# Substitutions in a nanobody against a putative pre-16S rRNA nuclease

The starting design is a 117-residue nanobody that rests its CDR2 and CDR3 loops against a bacterial putative pre-16S rRNA nuclease. Every structure and binding outcome here is computed, not measured.

Target sequence: MRLMGLDVGDKRIGVALSDEGAIIATPKETLERRGNRKDIAHLLELARIEDVAEILVGMPLSLDGSEGPQAKKIGRFIEALREATELTVTTWDERFTTVGAERALLEADMSRAKRKQTIDKVAAALILQGYLDSRST

Starting nanobody: QVQLQESGGGLVQAGGSLRLSCAASGSTSSISSMGWYRQAPGKQRELVAVIRNGRTYYADSVKGRFTISRDNAKNTVYLQMDSLRPEDTAVYYCNAQSLLLPFIQYWGQGTQVTVSS

Backbone model:
């Protein structure tokens, strides 16, 4: 069963896919935002093509567990996604991985243009991998 | 940096066996998963097998015939290939992934496997 991982930002959505055995996550693409409806249609078409069974969305909670403005925007995206598909949509708390720290280091180490396209899909892969690893015990 | 070196490829008759090895050297403590991909002439590179934290996945085309294993002490991954078929003919590439910063996939140079009918 293949999973899709999403890192939902204001301007872009990072997309990662797992293998069919749900062992490793690999960055797939970075989608430029065009509004929730169009973005969701694109993602669900990719999910159909790739035979995805579950969609994972990272939740960027503050270290104390509070929801900031970004987490609330992602919540609205998730509501729209769940209404548009019967696929399982799971949220994953990014505090349980090193995604935030590693994302910051990636931003520091990369050129500006390459950074935009690479960081979001790599972050999606890190989020998805954390979830895949949490299930395997 | 991580360097990957494949070995064990060659020419074998259909029904035969080969064992590929891939030794990782350099900064290997960051490697979280290892796997094998293959690319036949005129085709895209495809995943053959992957291992991470003792869990394995195999492409349907090799399931039951190929076995991936990893020796963490030697930083080496193996692919035991049994019941080989002409359609298994390809260049086989070792892959290693780190999902720590920086996120990097490492690739070997490839080893040719040729299965004659």
């Amino acid at each position: 069963m293949r999973l899709m991982g999403l890192d939902v930002g204001d301007k872009r959505i990072g997309v990662a896919l797992s293998d069919e055995g749900a062992i490793i996550a690999t960055p797939k693409e970075t989608l430029e935002r065009r509004g929730n409806r169009k973005d969701i249609a694109h993602l669900l078409e990719l999910a159909r093509i790739e035979d995805v069974a579950e969609i994972l969305v990272g939740m960027p909670l503050s270290l104390d567990g509070s929801e900031g403005p970004q987490a609330k925007k992602i919540g609205r995206f998730i509501e729209a996604l769940r209404e548009a598909t019967e696929l399982t949509v799971t949220t994953w708390d990014e505090r349980f991985t090193t995604v935030g720290a590693e994302r910051a280091l990636l931003e520091a180490d990369m050129s500006r243009a390459k950074r935009k396209q690479t960081i979001d899909k790599v972050a999606a892969a890190l989020i998805l991998q954390g979830y895949l690893d949490s299930r395997s015990t | 940096q991580v360097q990957l070196q494949e070995s064990g490829g060659g020419l074998v008759q259909a029904g035969g066996s080969l064992r590929l090895s891939c030794a990782a050297s350099g900064s290997t403590s960051s490697i979280s998963s290892m796997g094998w991909y293959r690319q036949a002439p005129g085709k895209q590179r495809e995943l053959v097998a992957v291992i991470r934290n003792g869990r394995t996945y195999y492409a349907d085309s090799v399931k039951g015939r190929f076995t991936i294993s990893r020796d963490n002490a030697k930083n080496t991954v193996y692919l035991q290939m049994d019941s080989l078929r002409p359609e298994d003919t390809a260049v086989y590439y070792c892959n290693a992934q780190s999902l720590l910063l920086p996120f990097i996939q490492y690739w070997g140079q490839g080893t040719q496997v040729t299965v004659s009918s």

Numbering runs sequentially along each chain, with no antibody scheme applied. In CDR2, Val50, Arg52, Arg55 and Tyr57 gather around the target loop from Glu20 to Ile24. In CDR3, Leu99, Leu101 and Phe103 meet a hydrophobic target surface formed by Pro27, Leu106, Val122 and Leu126. Each variant alters the current lead, the best nanobody so far.

## Tyrosine in place of Arg52, lysine in place of Leu101

Arg52 lies against target Ile23, Ile24 and Gln129 and forms a salt bridge with Asp133, while Leu101 touches target Leu106. What is the expected effect on binding?

Probably a large loss. The nanobody can no longer be placed reliably. Removing the salt bridge and putting a charge beside a leucine could both contribute.

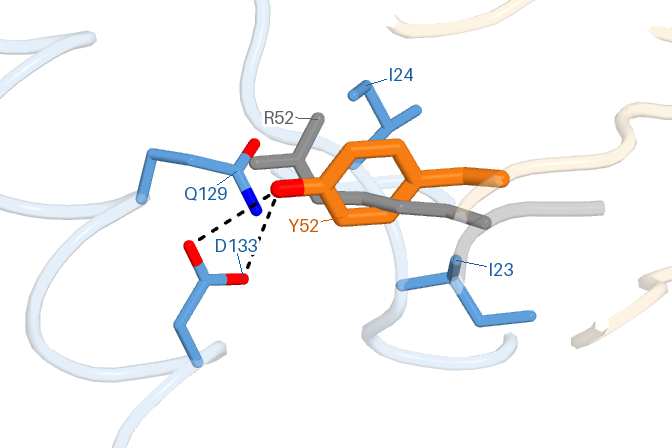
Tyrosine (orange, new) in place of Arg52 (gray, old), with target Ile23, Ile24, Gln129 and Asp133 (blue). Here and below, any dashes link polar atoms that lie close in one sampled model; the text follows the consensus of the predictions, so the two can differ.

## Tryptophan in place of Arg52 and Gln97, valine in place of Thr56 and Phe103

Arg52 pairs with target Asp133, and Phe103 rests on target Pro27 and Val122. Thr56 and Gln97 only graze the target between Ile23 and Thr26. Is this variant an improvement?

No, it is predicted to be a large step backward. No dependable complex emerges, so the cause cannot be assigned.

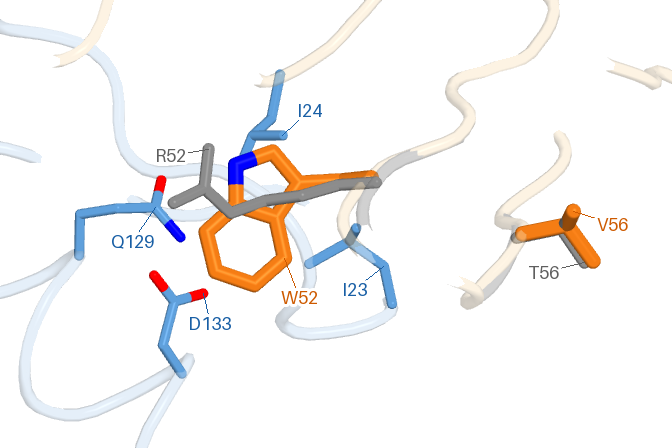
Tryptophan in place of Arg52 and valine in place of Thr56, overlaid on the earlier pose near target Ile23 and Asp133.

## Methionine in place of Ser33, valine in place of Gln97 and Leu101, alanine in place of Pro102

Ser33 and Gln97 brush the target around Ile24, Leu101 meets target Leu106, and Pro102 has no steady partner. Is binding diminished?

Yes, predicted binding falls sharply. The nanobody's placement becomes uncertain, and these modest original contacts do not explain why.

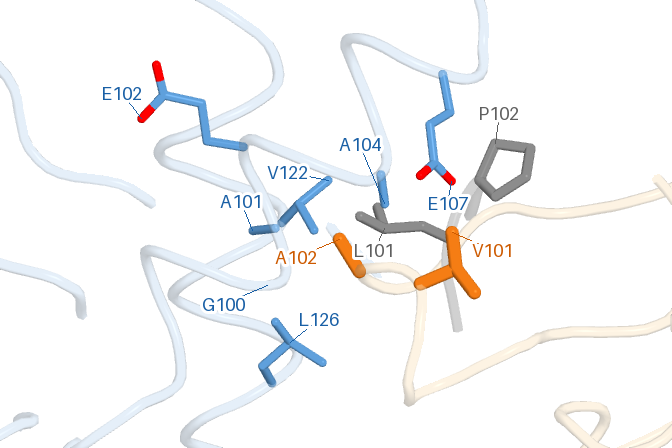
Valine in place of Leu101 and alanine in place of Pro102, near target Ala104, Glu107 and Leu126.

## Serine in place of Thr56, asparagine in place of Phe103

Thr56 skims target Ile23, and Phe103 covers target Pro27 and Val122. Would these substitutions help or hurt?

They are expected to hurt. There is no reliable pose to inspect, but a small polar amide seems a poor substitute for an aromatic ring on a nonpolar patch.

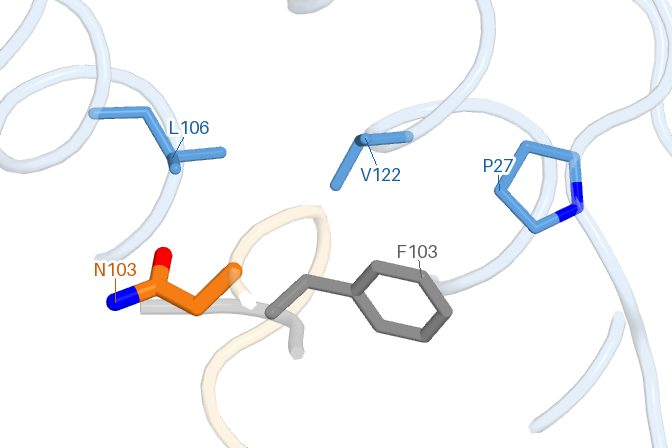
Asparagine in place of Phe103, overlaid on the earlier pose near target Pro27, Leu106 and Val122.

## Serine in place of Tyr57, glutamate in place of Leu99

Tyr57 hydrogen-bonds to target Glu20 and leans on it and Gly21. Leu99 touches target Leu126. What binding outcome is expected?

Probably improved binding, and this variant becomes the current lead. The nanobody shifts, with Ser57 touching target Ile23 and hydrogen-bonding to Asp19 and the Gly21 backbone. Glu99 makes no steady contact. The new seating may explain the gain, though neither substitution can be credited alone.

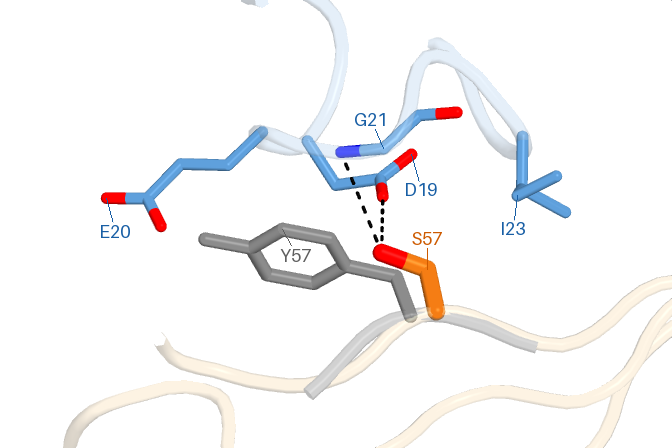
Serine in place of Tyr57, with target Asp19, Glu20, Gly21 and Ile23.

## Leucine in place of Arg52

Arg52 still spans target Ile23, Ile24, Gln129 and Asp133. Does leucine improve on the current lead?

No, modelled binding takes a step backward. Leu52 keeps only the contact with target Ile23. This single substitution suggests that hydrophobic packing is not enough here: arginine also supplies reach and a positive charge to pair with aspartate.

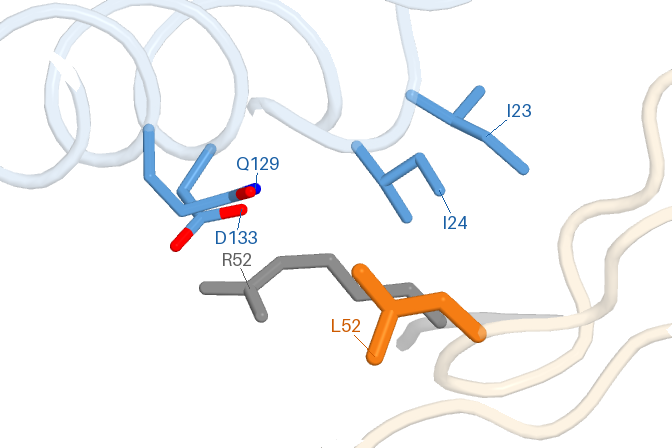
Leucine in place of Arg52, with target Ile23, Ile24, Gln129 and Asp133.

## Aspartate in place of Arg52, alanine in place of Ser57

Arg52 bridges to target Asp133, while Ser57 hydrogen-bonds to target Asp19 and Gly21. Does this variant weaken binding?

Yes, the predicted loss is large, and no clear binding arrangement remains. Aspartate would probably repel target Asp133, and alanine lacks serine's hydrogen-bonding hydroxyl.

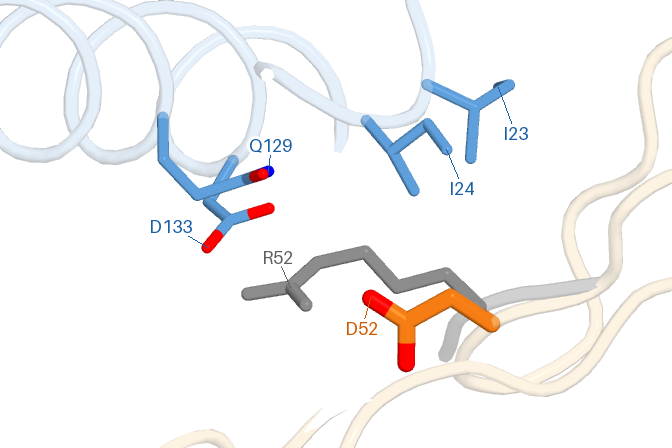
Aspartate in place of Arg52, overlaid on the earlier pose near target Gln129 and Asp133.

## Histidine in place of Arg52, isoleucine in place of Ala59 and Gln105, arginine in place of Leu101

Arg52 holds its salt bridge, and Leu101 now lies against target Ala104 and Glu107. Ala59 and Gln105 graze target Glu20 and Thr26, respectively. Would this combination help or hurt?

It is predicted to hurt badly, leaving the pose unresolved. Histidine, shorter than arginine and mostly neutral, probably cannot maintain the bridge, although the other substitutions may also matter.

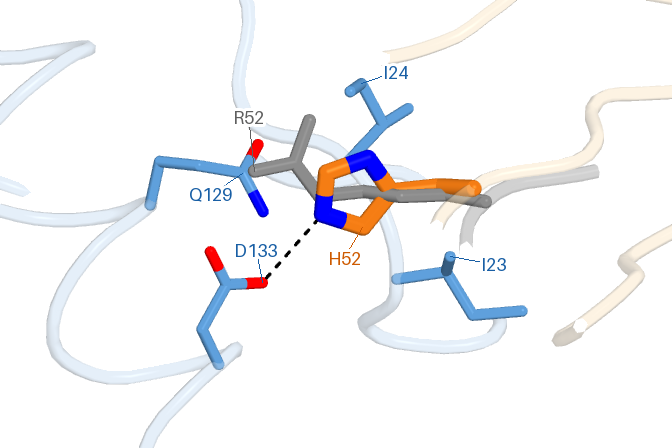
Histidine in place of Arg52, with target Ile23, Ile24, Gln129 and Asp133.

## Histidine in place of Arg52, phenylalanine in place of Arg55, arginine in place of Thr56, isoleucine in place of Phe103

Arg52, Arg55 and, faintly, Thr56 touch target Ile23. Arg52 also pairs with target Asp133, Arg55 hydrogen-bonds to target Ser136, and Phe103 covers target Pro27 and Val122. What should happen to binding?

It is expected to diminish greatly. No trustworthy pose is found, perhaps because both binding loops are disturbed together.

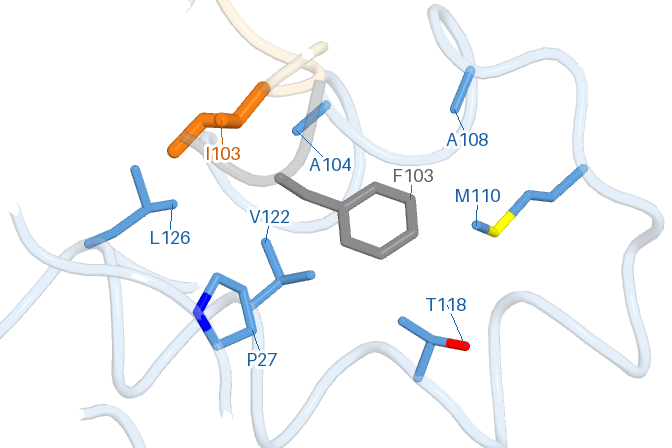
Isoleucine in place of Phe103, overlaid on the earlier pose near target Pro27, Val122 and Leu126.

## Tyrosine in place of Arg55, Ala59 and Leu100, valine in place of Pro102

Arg55 contacts target Ile23 and Ser136, and Pro102 now rests on target Leu126. Ala59 and Leu100 skim target Glu20 and Ala104, respectively. Is this an improvement?

No, computed binding is worse. Tyr55 keeps target Ile23 but loses Ser136, Tyr59 has no steady partner, Tyr100 brushes target Glu102, and Val102 meets target Gln129. The added rings apparently gain too little to offset the lost hydrogen bond and packing.

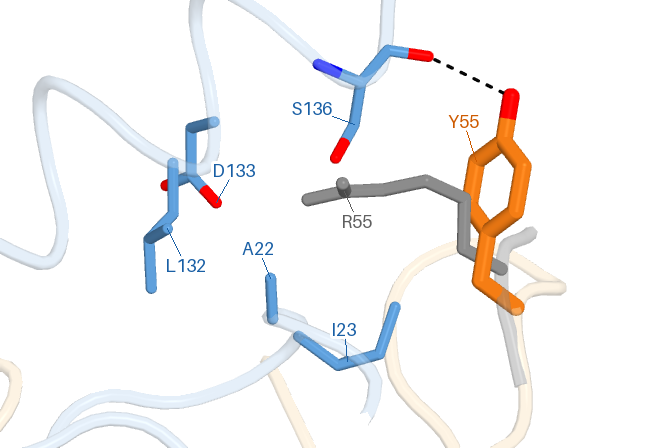
Tyrosine in place of Arg55, near target Ile23, Leu132 and Ser136.

## Glycine in place of Asn53, methionine in place of Thr56, glutamate in place of Ser57, arginine in place of Leu100

Ser57 hydrogen-bonds to target Asp19 and Gly21. Asn53, Thr56 and Leu100 lightly touch target Asp133, Ile23 and Ala104, respectively. Is binding diminished?

Yes, it is predicted to weaken. The pose shifts, and among the new residues only Glu57 holds a contact, with target Ile23. Arg55 loses its packing on target Ile23 and Ser136. That loss and the missing serine hydrogen bonds probably outweigh moving binder Asp60 away from the like-charged target Glu20.

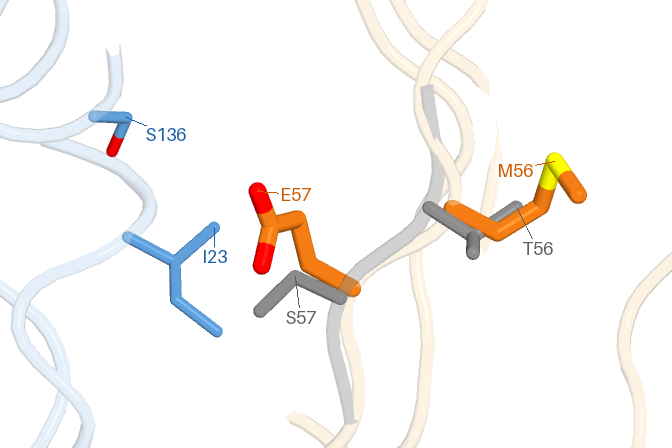
Glutamate in place of Ser57 and methionine in place of Thr56, near target Ile23 and Ser136, with the old binder overlaid on the new pose.

## Methionine in place of Pro102

Pro102 sits against target Leu126. Would methionine help or hurt?

It is predicted to help, and this variant becomes the current lead. Met102 reaches target Leu106, Met110 and Val122, while binder Gln97 gains a hydrogen bond to target Thr26. A long, flexible, nonpolar side chain seems to suit a hydrophobic patch beyond proline's reach.

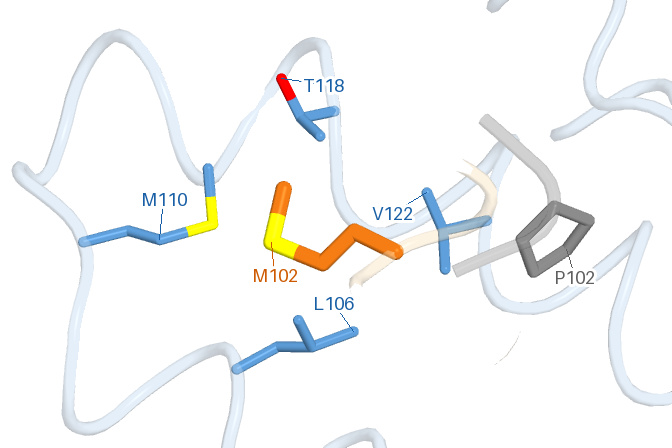
Methionine in place of Pro102, near target Leu106, Met110 and Val122, with the old binder overlaid on the new pose.

## Tyrosine in place of Arg52 and Ser57, leucine in place of Met102 and Phe103

Arg52 and Ser57 make polar links to target Asp133 and Asp19, respectively. Met102 occupies its hydrophobic patch, and Phe103 now contacts target Ala25, Pro27, Val122, Ala125 and Leu126. What is the expected outcome?

Probably much weaker binding. The complex cannot be modelled with confidence. Losing the salt bridge and the Phe103 ring together is a plausible cause.

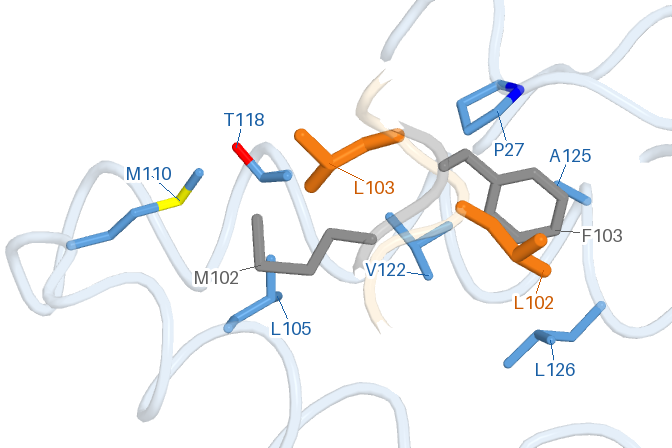
Leucine in place of Met102 and Phe103, near target Pro27, Met110, Val122 and Leu126.

## Tyrosine in place of Ser57, serine in place of Tyr58, phenylalanine in place of Leu100, lysine in place of Leu101

Ser57 contacts target Asp19, Gly21 and Ile23, and Leu100 grazes target Glu102. Neither Tyr58 nor, by now, Leu101 has a steady partner. Does this variant improve on the current lead?

Yes, predicted binding improves, and all four substitutions carry forward. Tyr57 regains its hydrogen bond to target Glu20, Phe100 settles against target Glu102, and Ser58 and Lys101 make no steady contact. Elsewhere, Arg55 hydrogen-bonds to the target Leu132 backbone, Glu99 meets target Leu126, Met102 reaches target Thr118, and Asp60 no longer sits near target Glu20.

The gain may come from this better overall fit. Tyr57 and Lys101 each appear in earlier losing variants that also lack Arg52, so a poor combination need not condemn every substitution in it.

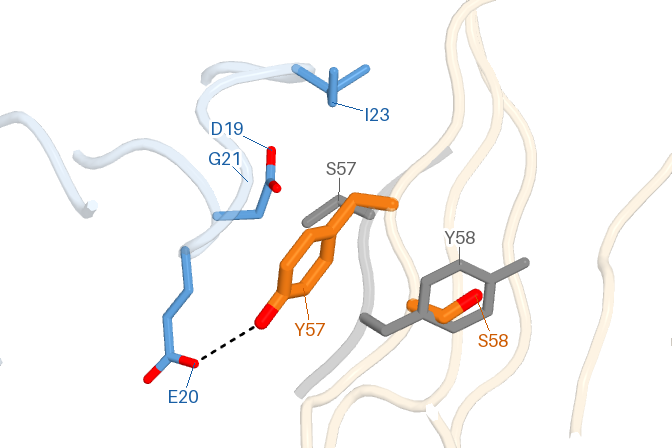
Tyrosine in place of Ser57 and serine in place of Tyr58, near target Asp19, Glu20 and Gly21.

## Valine in place of Phe103

Phe103 nestles among target Ala25, Pro27, Val122, Ala125 and Leu126. Is binding diminished with valine?

Yes, computed binding drops steeply. Val103 misses both target alanines, and binder Glu99, Phe100 and Met102 lose contacts, although Arg52 regains target Ile23. Valine is hydrophobic but probably too small to fill this site and support the surrounding loop.

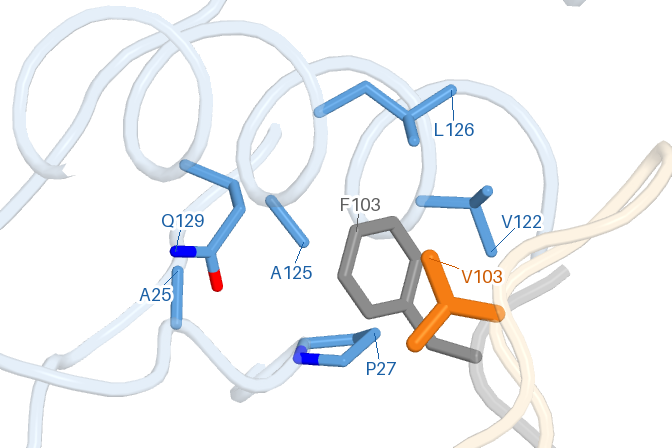
Valine in place of Phe103, near target Ala25, Pro27, Val122, Ala125 and Leu126.

## Asparagine in place of Gln97, methionine in place of Phe103

Gln97 hydrogen-bonds to target Thr26 and the Ala25 backbone, while Phe103 spans that strand and the neighbouring target helix. Would this pair help or hurt?

It is expected to hurt greatly. Asn97 merely brushes target Ile24. Met103 keeps target Val122, Ala125 and Leu126 but loses Ala25 and Pro27, and binder Phe100 and Met102 also lose contacts. A shorter amide and a ringless side chain apparently release the strand.

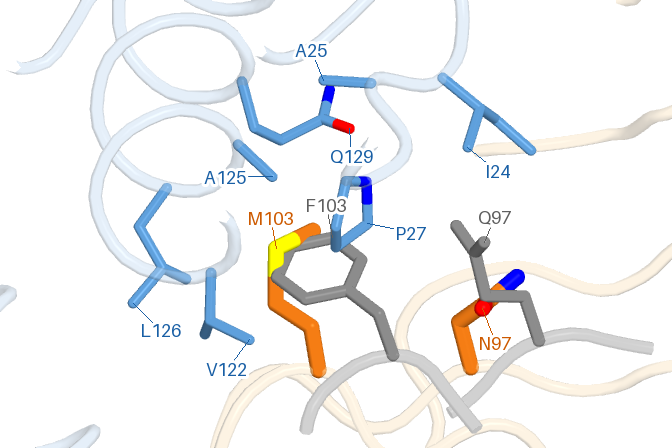
Asparagine in place of Gln97 and methionine in place of Phe103, near target Ala25, Pro27 and Val122.

## The final design and what the target wants

The best design carries serine in place of Tyr58, glutamate in place of Leu99, phenylalanine in place of Leu100, lysine in place of Leu101 and methionine in place of Pro102. Its interface is modelled confidently, and its predicted binding is far better than the starting design's.

Final nanobody: QVQLQESGGGLVQAGGSLRLSCAASGSTSSISSMGWYRQAPGKQRELVAVIRNGRTYSADSVKGRFTISRDNAKNTVYLQMDSLRPEDTAVYYCNAQSEFKMFIQYWGQGTQVTVSS

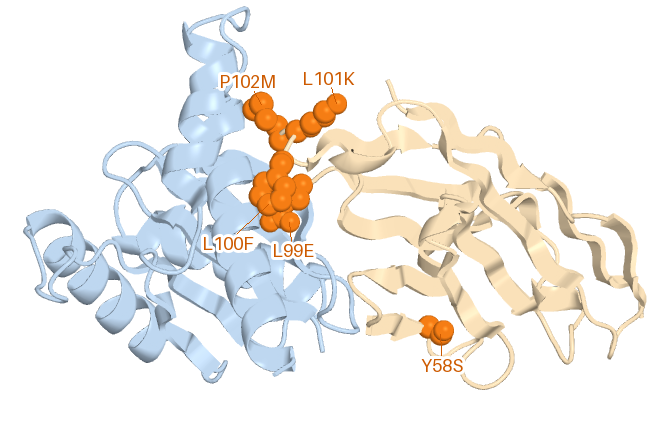
The final complex, with the target pale blue, the binder pale orange and side chains that differ from the start as orange spheres.

The predictions favor two anchors on the binder: a long, positive Arg52 pairing with target Asp133, and an aromatic Phe103 between target Pro27 and the helix bearing Val122 and Leu126. They also favor a long, nonpolar Met102 reaching target Leu106 and Met110. Single substitutions support all three choices.

With less direct evidence, they favor keeping Val50 against the target's Ile23 and Ile24, along with hydrogen-bonding side chains at binder positions 55, 57 and 97. Position 57 accommodates serine or tyrosine, and position 101 can accept lysine where it makes no steady contact. The changes to avoid are removing or reversing the charge at position 52 and trading the ring at position 103 for a smaller or polar side chain.